Mutating a minibinder against a YdhG-like domain-containing protein

Target, a YdhG-like domain-containing protein from Lactobacillaceae (possibly one domain of it): MTTFAQYLAQIDSPTHRDQFAAVLQWVAQQDPQLTGVIKWNQPMFTAHGTFILGFFAAQHHFTVGPEQVIFDQFLPQIKAQSLKHGKKTFQIPFDQPVPYDLLGQLLQATLTLKATTTSFWWRG

Starting binder, 82 residues: DDAFFSEEEERDLTRKFLNAILSNNKEDSEDAKFIRKRARSLLASIDSKSSKEIRRELREIIKYLSGDDRDFASRMLDMFED

Predicted structure:
């Protein structure tokens, strides 16, 4: 995971850095199409050059940012798990278990939706 | 309803975005010059600006952005405005 090394080095807590690195590594292992990149100075995953899922770390949580249409599809499940969320993103506190089943479903739904997409962002 | 992002998270995301925009808009066009001038000005003063002021400056920069940069900036601004 050398792609994310510079970003990870900015995380002050060694424990949170290791936890966030483990999440990014797990995502990279979920499908051979997924490629980790840094865009706009944030960790992201792409497939065949299209945006799949973005992440960024804060002091006490990290934020997960899917495409809007995917966020909307999974909002009931995000709410059912009591995850703090905005209009486009949700947060996972570092002191809580990572909802990997939810992340896996987000990834697969996005890969399916964007299987033939050529633009970076979803346009409909 | 609590703000989804703290002011420090908003500033951090904005700094990261502005530095990326400076790297992405190095050409000698009037739009790129405007983007760089506004981005540098906001970076220099960001710690003294309110969230409302930061978002106002971001909206001005967005007017000159195009393509994936504009789409990302709009997404980021939407995240701040909850």
């Amino acid at each position: 995971m050398t792609t994310f090394a510079q970003y990870l080095a900015q995380i002050d807590s060694p424990t949170h850095r290791d936890q966030f690195a483990a999440v990014l590594q797990w995502v990279a292992q979920q499908d051979p199409q997924l490629t980790g990149v840094i865009k706009w100075n944030q960790p992201m995953f792409t497939a065949h050059g299209t945006f799949i899922l973005g992440f960024f770390a804060a002091q006490h949580h990290f934020t997960v940012g899917p495409e809007q249409v995917i966020f909307d599809q999974f909002l009931p499940q995000i709410k059912a798990q009591s995850l703090k969320h905005g209009k486009k993103t949700f947060q996972i506190p570092f002191d809580q278990p990572v909802p990997y089943d939810l992340l896996g479903q987000l990834l697969q739904a996005t890969l399916t939706l964007k299987a033939t997409t050529t633009s970076f962002w979803w346009r409909g | 309803d609590d703000a989804f992002f703290s002011e420090e998270e908003e500033r951090d995301l904005t700094r990261k975005f502005l530095n990326a925009i400076l790297s992405n808009n190095k050409e000698d066009s009037e739009d790129a010059k405007f983007i760089r001038k506004r981005a540098r000005s906001l970076l220099a003063s960001i710690d003294s600006k309110s969230s409302k002021e930061i978002r106002r400056e971001l909206r001005e920069i967005i007017k000159y952005l195009s393509g994936d940069d504009r789409d990302f900036a709009s997404r980021m601004l939407d995240m701040f405005e909850d």

At the starting site, binder Phe4 lies against target residues Lys84 to Gly86 and Thr89 to Gln91. Binder Phe5 and Leu13 meet target Phe56, while binder helix 4 sets Phe72 among target Trp40, Met44 and Trp121. All structures and binding effects here come from computation, not experiment. Each design mutates the parent, meaning the best design so far, and residues belong to the binder unless labelled as the target's.

1. Glu9→Asp, Asp12→Leu and Lys16→Gln, all in helix 1, leave the ranking about the same. Leu12 adds a nonpolar contact with target Phe56, and Gln16 trades packing against target Asn41 for a hydrogen bond to target Gln42. The shorter Asp9 loses the hydrogen bond to target His61, so gains and losses may cancel. The starting binder remains the parent.

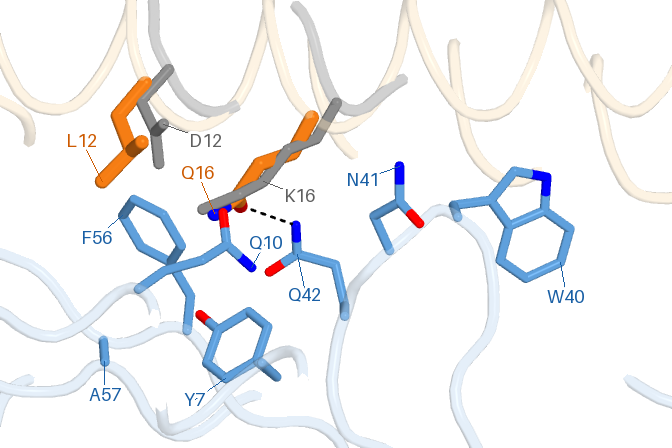
Lys16→Gln and Asp12→Leu, with old side chains gray, new ones orange, and target residues including Asn41, Gln42 and Phe56 blue. Only one of the repeated predictions is pictured each time, with dashes for its possible hydrogen bonds; the description keeps to bonds found in a majority of the models.

2. With Glu9→Asp, Asp69→Glu and Asp71→Glu, the design ranks better. In helix 4, Glu69 keeps the hydrogen bond to target Trp40 and now also rests against it, plausibly thanks to its extra methylene. Glu71 stays on target Trp121 but loses the salt bridge to target Arg123, and Asp9 only grazes the target. No single mutation can be credited, and all three pass into the new parent.

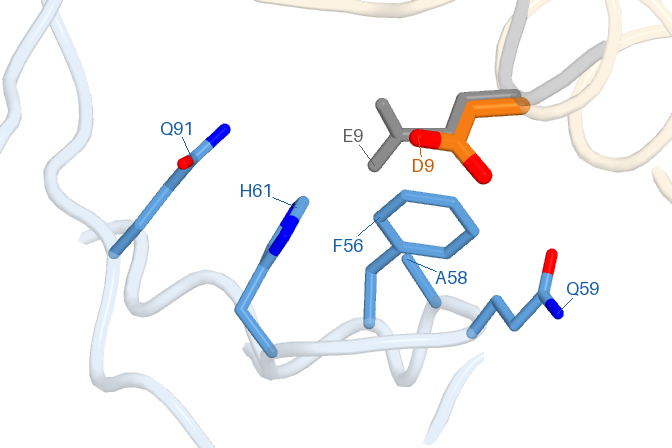
Glu9→Asp beside target Ala58, Gln59 and His61.

3. Glu10→Lys, Lys16→Gln and Asp82→Gln are together predicted to be harmful. Gln16 gains a hydrogen bond to target Gln42 but gives up one to target Gln10, along with packing against target Asn41. Terminal Gln82 holds target Gly86 and Lys87 as aspartate does. Position 10 has no lasting contact in either form, so the contacts cannot show what its charge reversal contributes.

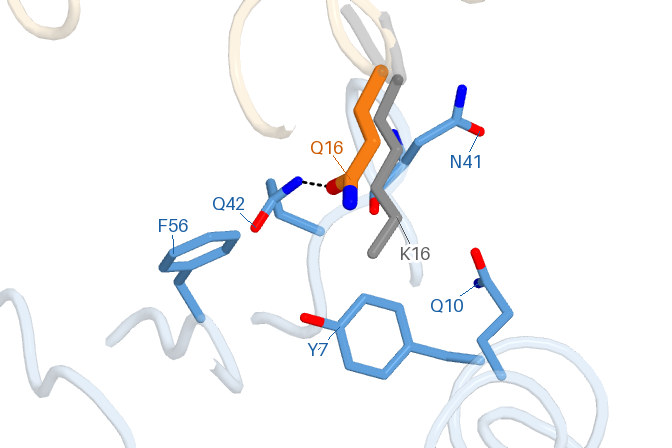
Lys16→Gln near target Gln10, Asn41 and Gln42.

4. The design carrying Leu13→Lys, Glu69→Asp and Phe72→Arg ranks far worse. It cannot be placed reliably on the target, so its contacts are unknown. In the parent, Leu13 covers target Gln42 and Phe56, and Phe72 sits between the target's Trp40 and Trp121. Burying positive charges on these largely nonpolar surfaces is a likely cost.

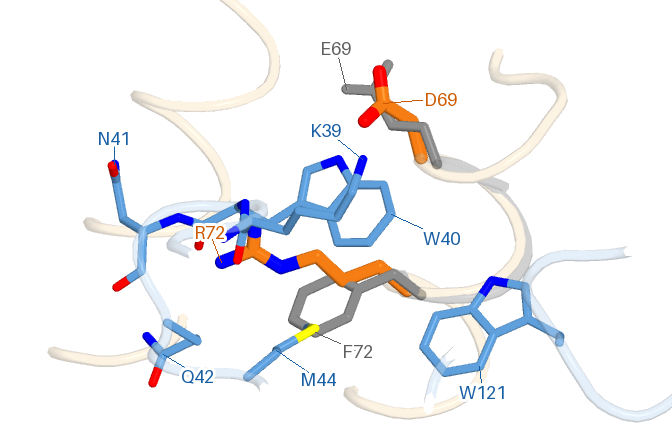
Phe72→Arg and Glu69→Asp laid onto the parent's pose, near target Trp40, Met44 and Trp121.

5. Phe4→Gln, Phe72→Trp and Arg75→Asn are predicted to destabilize the complex greatly. Gln4 merely brushes target Lys84, losing the ring's broad packing and the backbone hydrogen bond to target Gln91. The bulkier Trp72 keeps target Trp40 but leaves target Met44 and Trp121. Asn75 hydrogen-bonds to target Lys88 in place of a salt bridge to target Glu67. Any of these losses could matter.

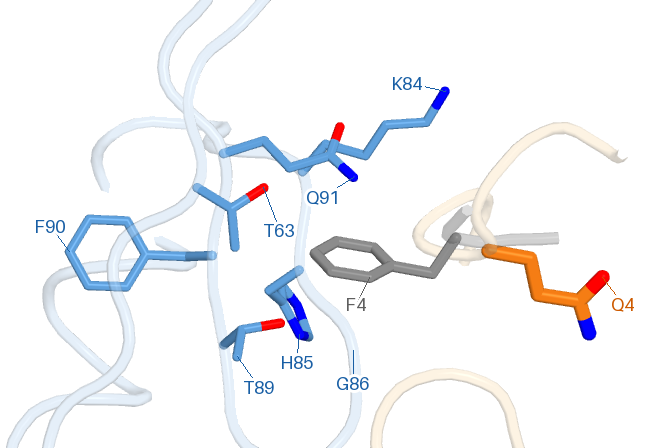
Phe4→Gln among target Lys84, His85, Phe90 and Gln91.

6. Combining Phe4→His, Asp9→Leu and Leu13→Gln gives a much worse ranking. The binder shifts, leaving His4 with only glancing contact with target His61 and Gln91. Leu9 settles on target Ala58 and Gln59, while Gln13 keeps target Phe56 but loses target Gln42. A more polar ring may be a poor substitute at position 4, although position 13 also becomes polar here.

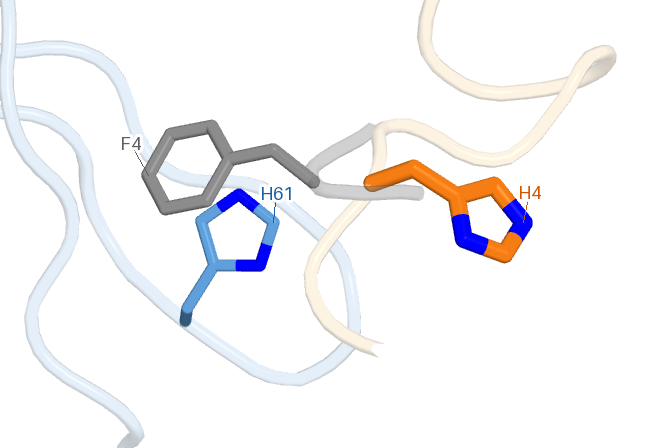
Phe4→His near target His61, with the parent laid onto the new pose.

7. Phe4→Tyr, Leu13→Lys and Asp68→Asn are predicted to be very harmful. Tyr4 adds hydrogen bonds to target Thr89 and the backbone of target Phe90, but no longer packs against target Lys84 or Phe90. Lys13 hydrogen-bonds to target Gln42 while bringing a charge next to target Phe56, and Asn68 preserves the old contacts. The new bonds may not repay the cost of stripping water from these polar groups.

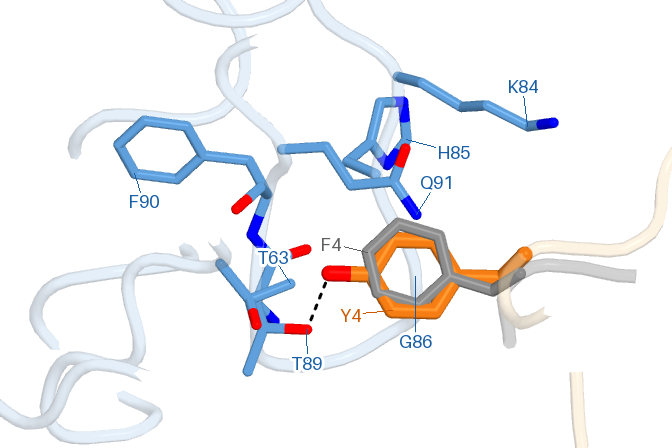
Phe4→Tyr beside target Thr89, Phe90 and Gln91.

8. With Lys16→Phe, Lys63→Asp and Phe72→Glu, the design ranks far below the parent. Phe16 spreads over target Tyr7, Gln10, Asn41 and Phe56, and position 63 stays off the interface. Glu72 forms a salt bridge with target Lys39 and a hydrogen bond to target Trp40, but abandons target Met44 and Trp121. As in designs 4 and 5, removing Phe72 is a plausible cause, though not an isolated one.

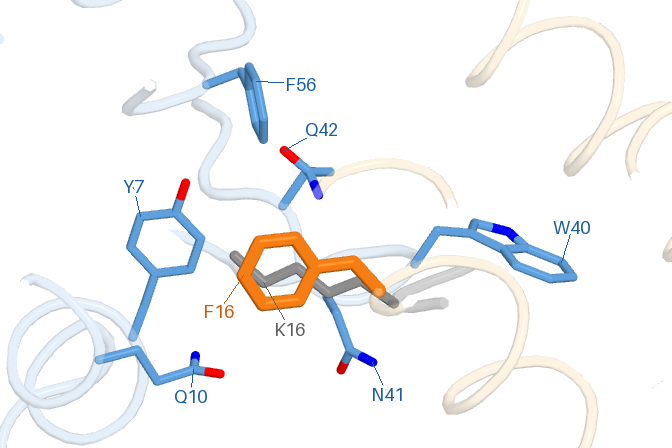
Lys16→Phe among target Tyr7, Gln10, Asn41 and Phe56.

9. Phe4→Gln, Glu69→Lys and Asp82→Leu are predicted to destabilize the complex severely. The pose moves and all three positions loosen: Gln4 hardly reaches target Gln91, Lys69 loses the hydrogen bond to target Trp40, and Leu82 releases target Gly86 and Lys87. The lysine and leucine side chains cannot accept hydrogen bonds as the acids do, which may explain their lost contacts.

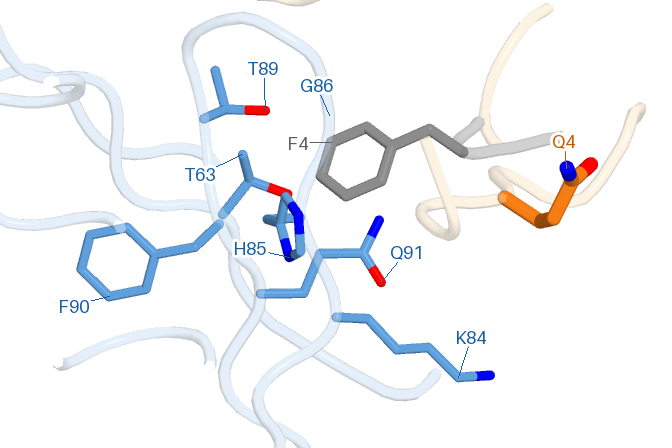
Phe4→Gln near target Lys84, Thr89 and Gln91.

10. The set Glu69→Asp, Glu71→Asp and Asp82→Gln ranks worse. Asp71 recovers the salt bridge to target Arg123, and Gln82 adds hydrogen bonds to target Gly86 and Thr89. However, Asp69 retains only its hydrogen bond to target Trp40, and Phe4 slips off target Thr89 and Phe90. Read with design 2, this suggests that glutamate suits at least one of positions 69 and 71 better than aspartate.

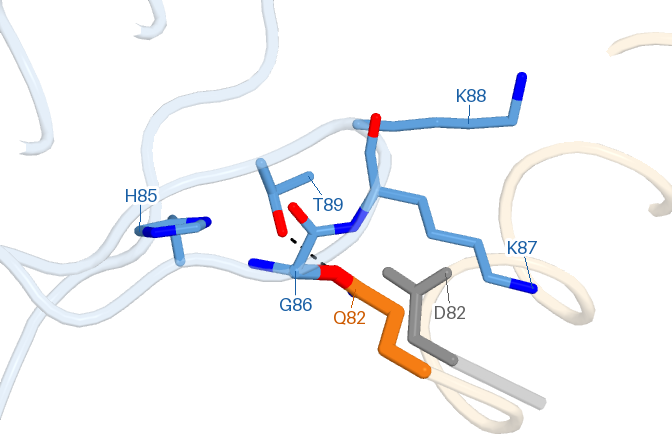
Asp82→Gln beside target Gly86, Lys87 and Thr89.

11. For Phe5→Trp, Ala20→Met and Glu69→Gln, the predicted effect is strongly harmful. Trp5 additionally reaches target Ala58 and Met20 reaches target Asn41, while Gln69 touches target Trp40 without a hydrogen bond. The binder shifts, and Phe4 again loses target Thr89 and Phe90. The larger side chains may gain their contacts by displacing the rest of the interface.

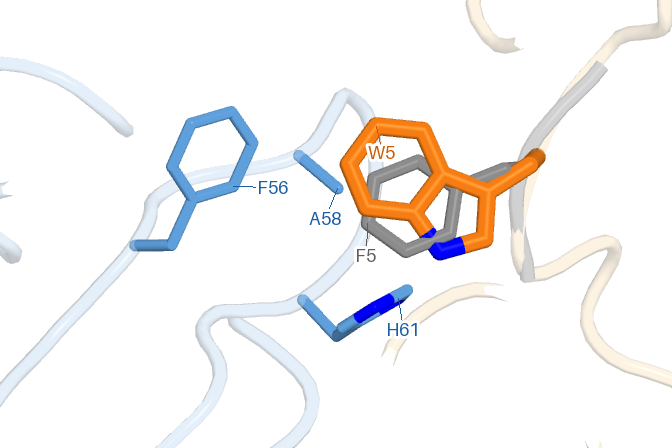
Phe5→Trp near target Phe56, Ala58 and His61, with the parent laid onto the new pose.

12. Asn24→Asp, Glu69→Leu and Asp82→Lys rank worse than the parent. Leu69 rests on target Trp40 but cannot hydrogen-bond to it, and Asp24 loses a faint contact with the same residue. Lys82 gives up the hydrogen bond to the backbone of target Lys87 and puts a positive charge near that lysine, probably causing repulsion.

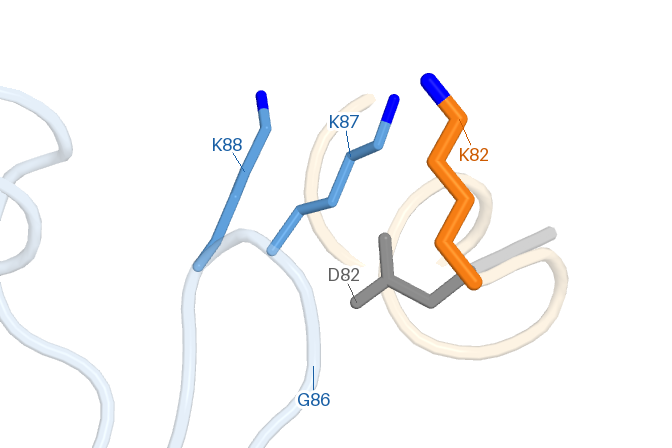
Asp82→Lys beside target Gly86, Lys87 and Lys88.

13. Asp12→Leu, Lys16→Gln and Asp82→Gln are predicted to stabilize the complex. Leu12 lies against target Phe56, whereas aspartate has no steady partner. Gln16 switches a hydrogen bond from target Gln10 to target Gln42, Gln82 keeps the existing contacts, and Asp9 now engages target Ala58 and Gln59. Design 3 shares both glutamines, so the difference points to gaining Leu12, avoiding Lys10, or both. Context seems to matter, since Leu12 and Gln16 bring no net gain in design 1. This design becomes the parent.

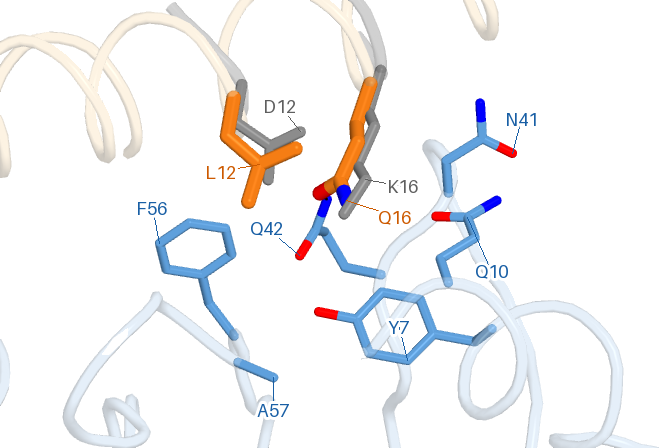
Lys16→Gln and Asp12→Leu near target Asn41, Gln42 and Phe56.

14. With Asp2→Glu, Ile21→Phe and Glu27→Gly, the design ranks worse. Position 2 only skims target Lys84 in either form, and the other two make no lasting target contact, so their own contacts do not explain the result. Elsewhere, hydrogen bonds from Asp9 to target Gln59 and from Glu69 to target Trp40 disappear, hinting at an indirect effect.

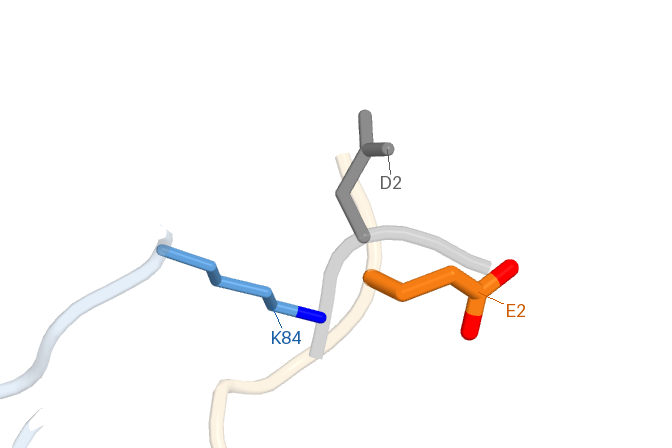
Asp2→Glu near target Lys84.

15. Phe5→Leu, Arg56→Ala and Tyr64→His are predicted to be harmless, ranking about level with the parent. Leu5 still meets target Phe56, which suggests that a nonpolar side chain can serve here without a ring. Binder positions 56 and 64, in helix 3, lie outside the interface. Phe17 loses touch with target Trp40 at no evident net cost. The parent is retained.

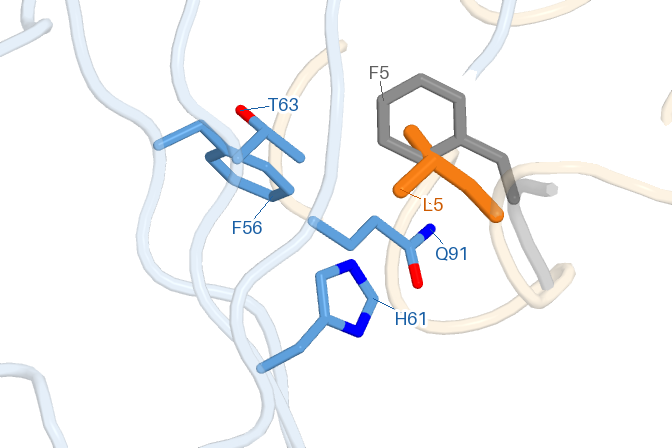
Phe5→Leu beside target Phe56 and His61.

16. The combination of Leu12→Ile, Glu69→Asp and Glu71→Pro ranks far worse. Ile12 and Pro71 keep their respective partners, target Phe56 and Trp121, while Asp69 loses its packing against target Trp40 and Phe4 loses target Phe90. These modest changes hardly account for so large a drop. Proline lacks a backbone NH and may disturb helix 4 right beside Phe72.

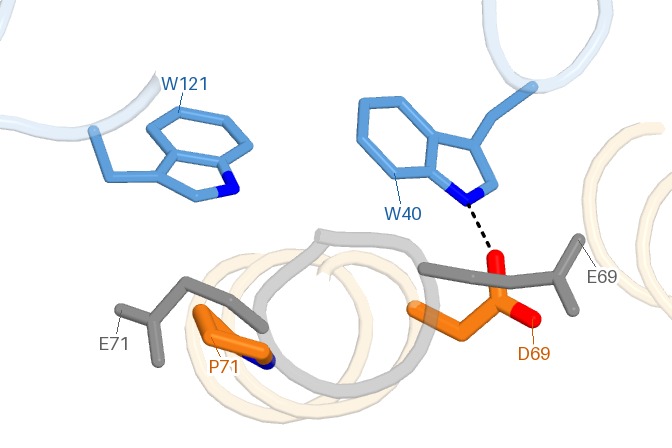
Glu69→Asp and Glu71→Pro near target Trp40 and Trp121.

Design 13 is the best overall, ranking far better than the start, with a confidently predicted interface. It carries Glu9→Asp, Asp12→Leu, Lys16→Gln, Asp69→Glu, Asp71→Glu and Asp82→Gln.

Final binder: DDAFFSEEDERLLTRQFLNAILSNNKEDSEDAKFIRKRARSLLASIDSKSSKEIRRELREIIKYLSGDEREFASRMLDMFEQ

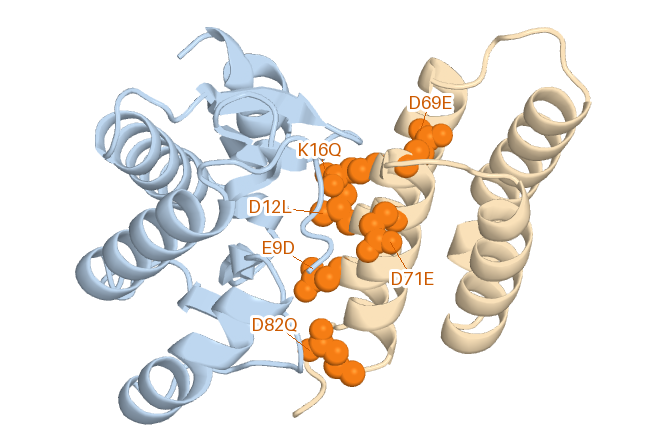
The final complex, with the target pale blue, the binder pale orange, and side chains that differ from the start as orange spheres.

The predictions favor a binder with three nonpolar anchors, although every design changes several residues and preferences at single positions remain inferences. These are Phe4 against the target stretch from Lys84 to Gln91, Phe72 among target Trp40, Met44 and Trp121, and a cluster on target Phe56 made of Leu12, Leu13 and either phenylalanine or leucine at position 5.

Around these anchors, they favor Glu69, which both packs against and hydrogen-bonds to target Trp40, together with Glu71 on target Trp121. Glutamine or aspartate at position 82 can bond to the backbone of target Lys87, and the best design keeps salt bridges from Arg75 to target Glu67 and from Asp78 to target Lys88. The predictions argue against polar or charged replacements at positions 4, 13 and 72, tryptophan at 72, added bulk at 5 and 20 together, lysine at 82, and proline at 71. In these models, extra contacts elsewhere do not make up for a lost phenylalanine anchor at position 4 or 72.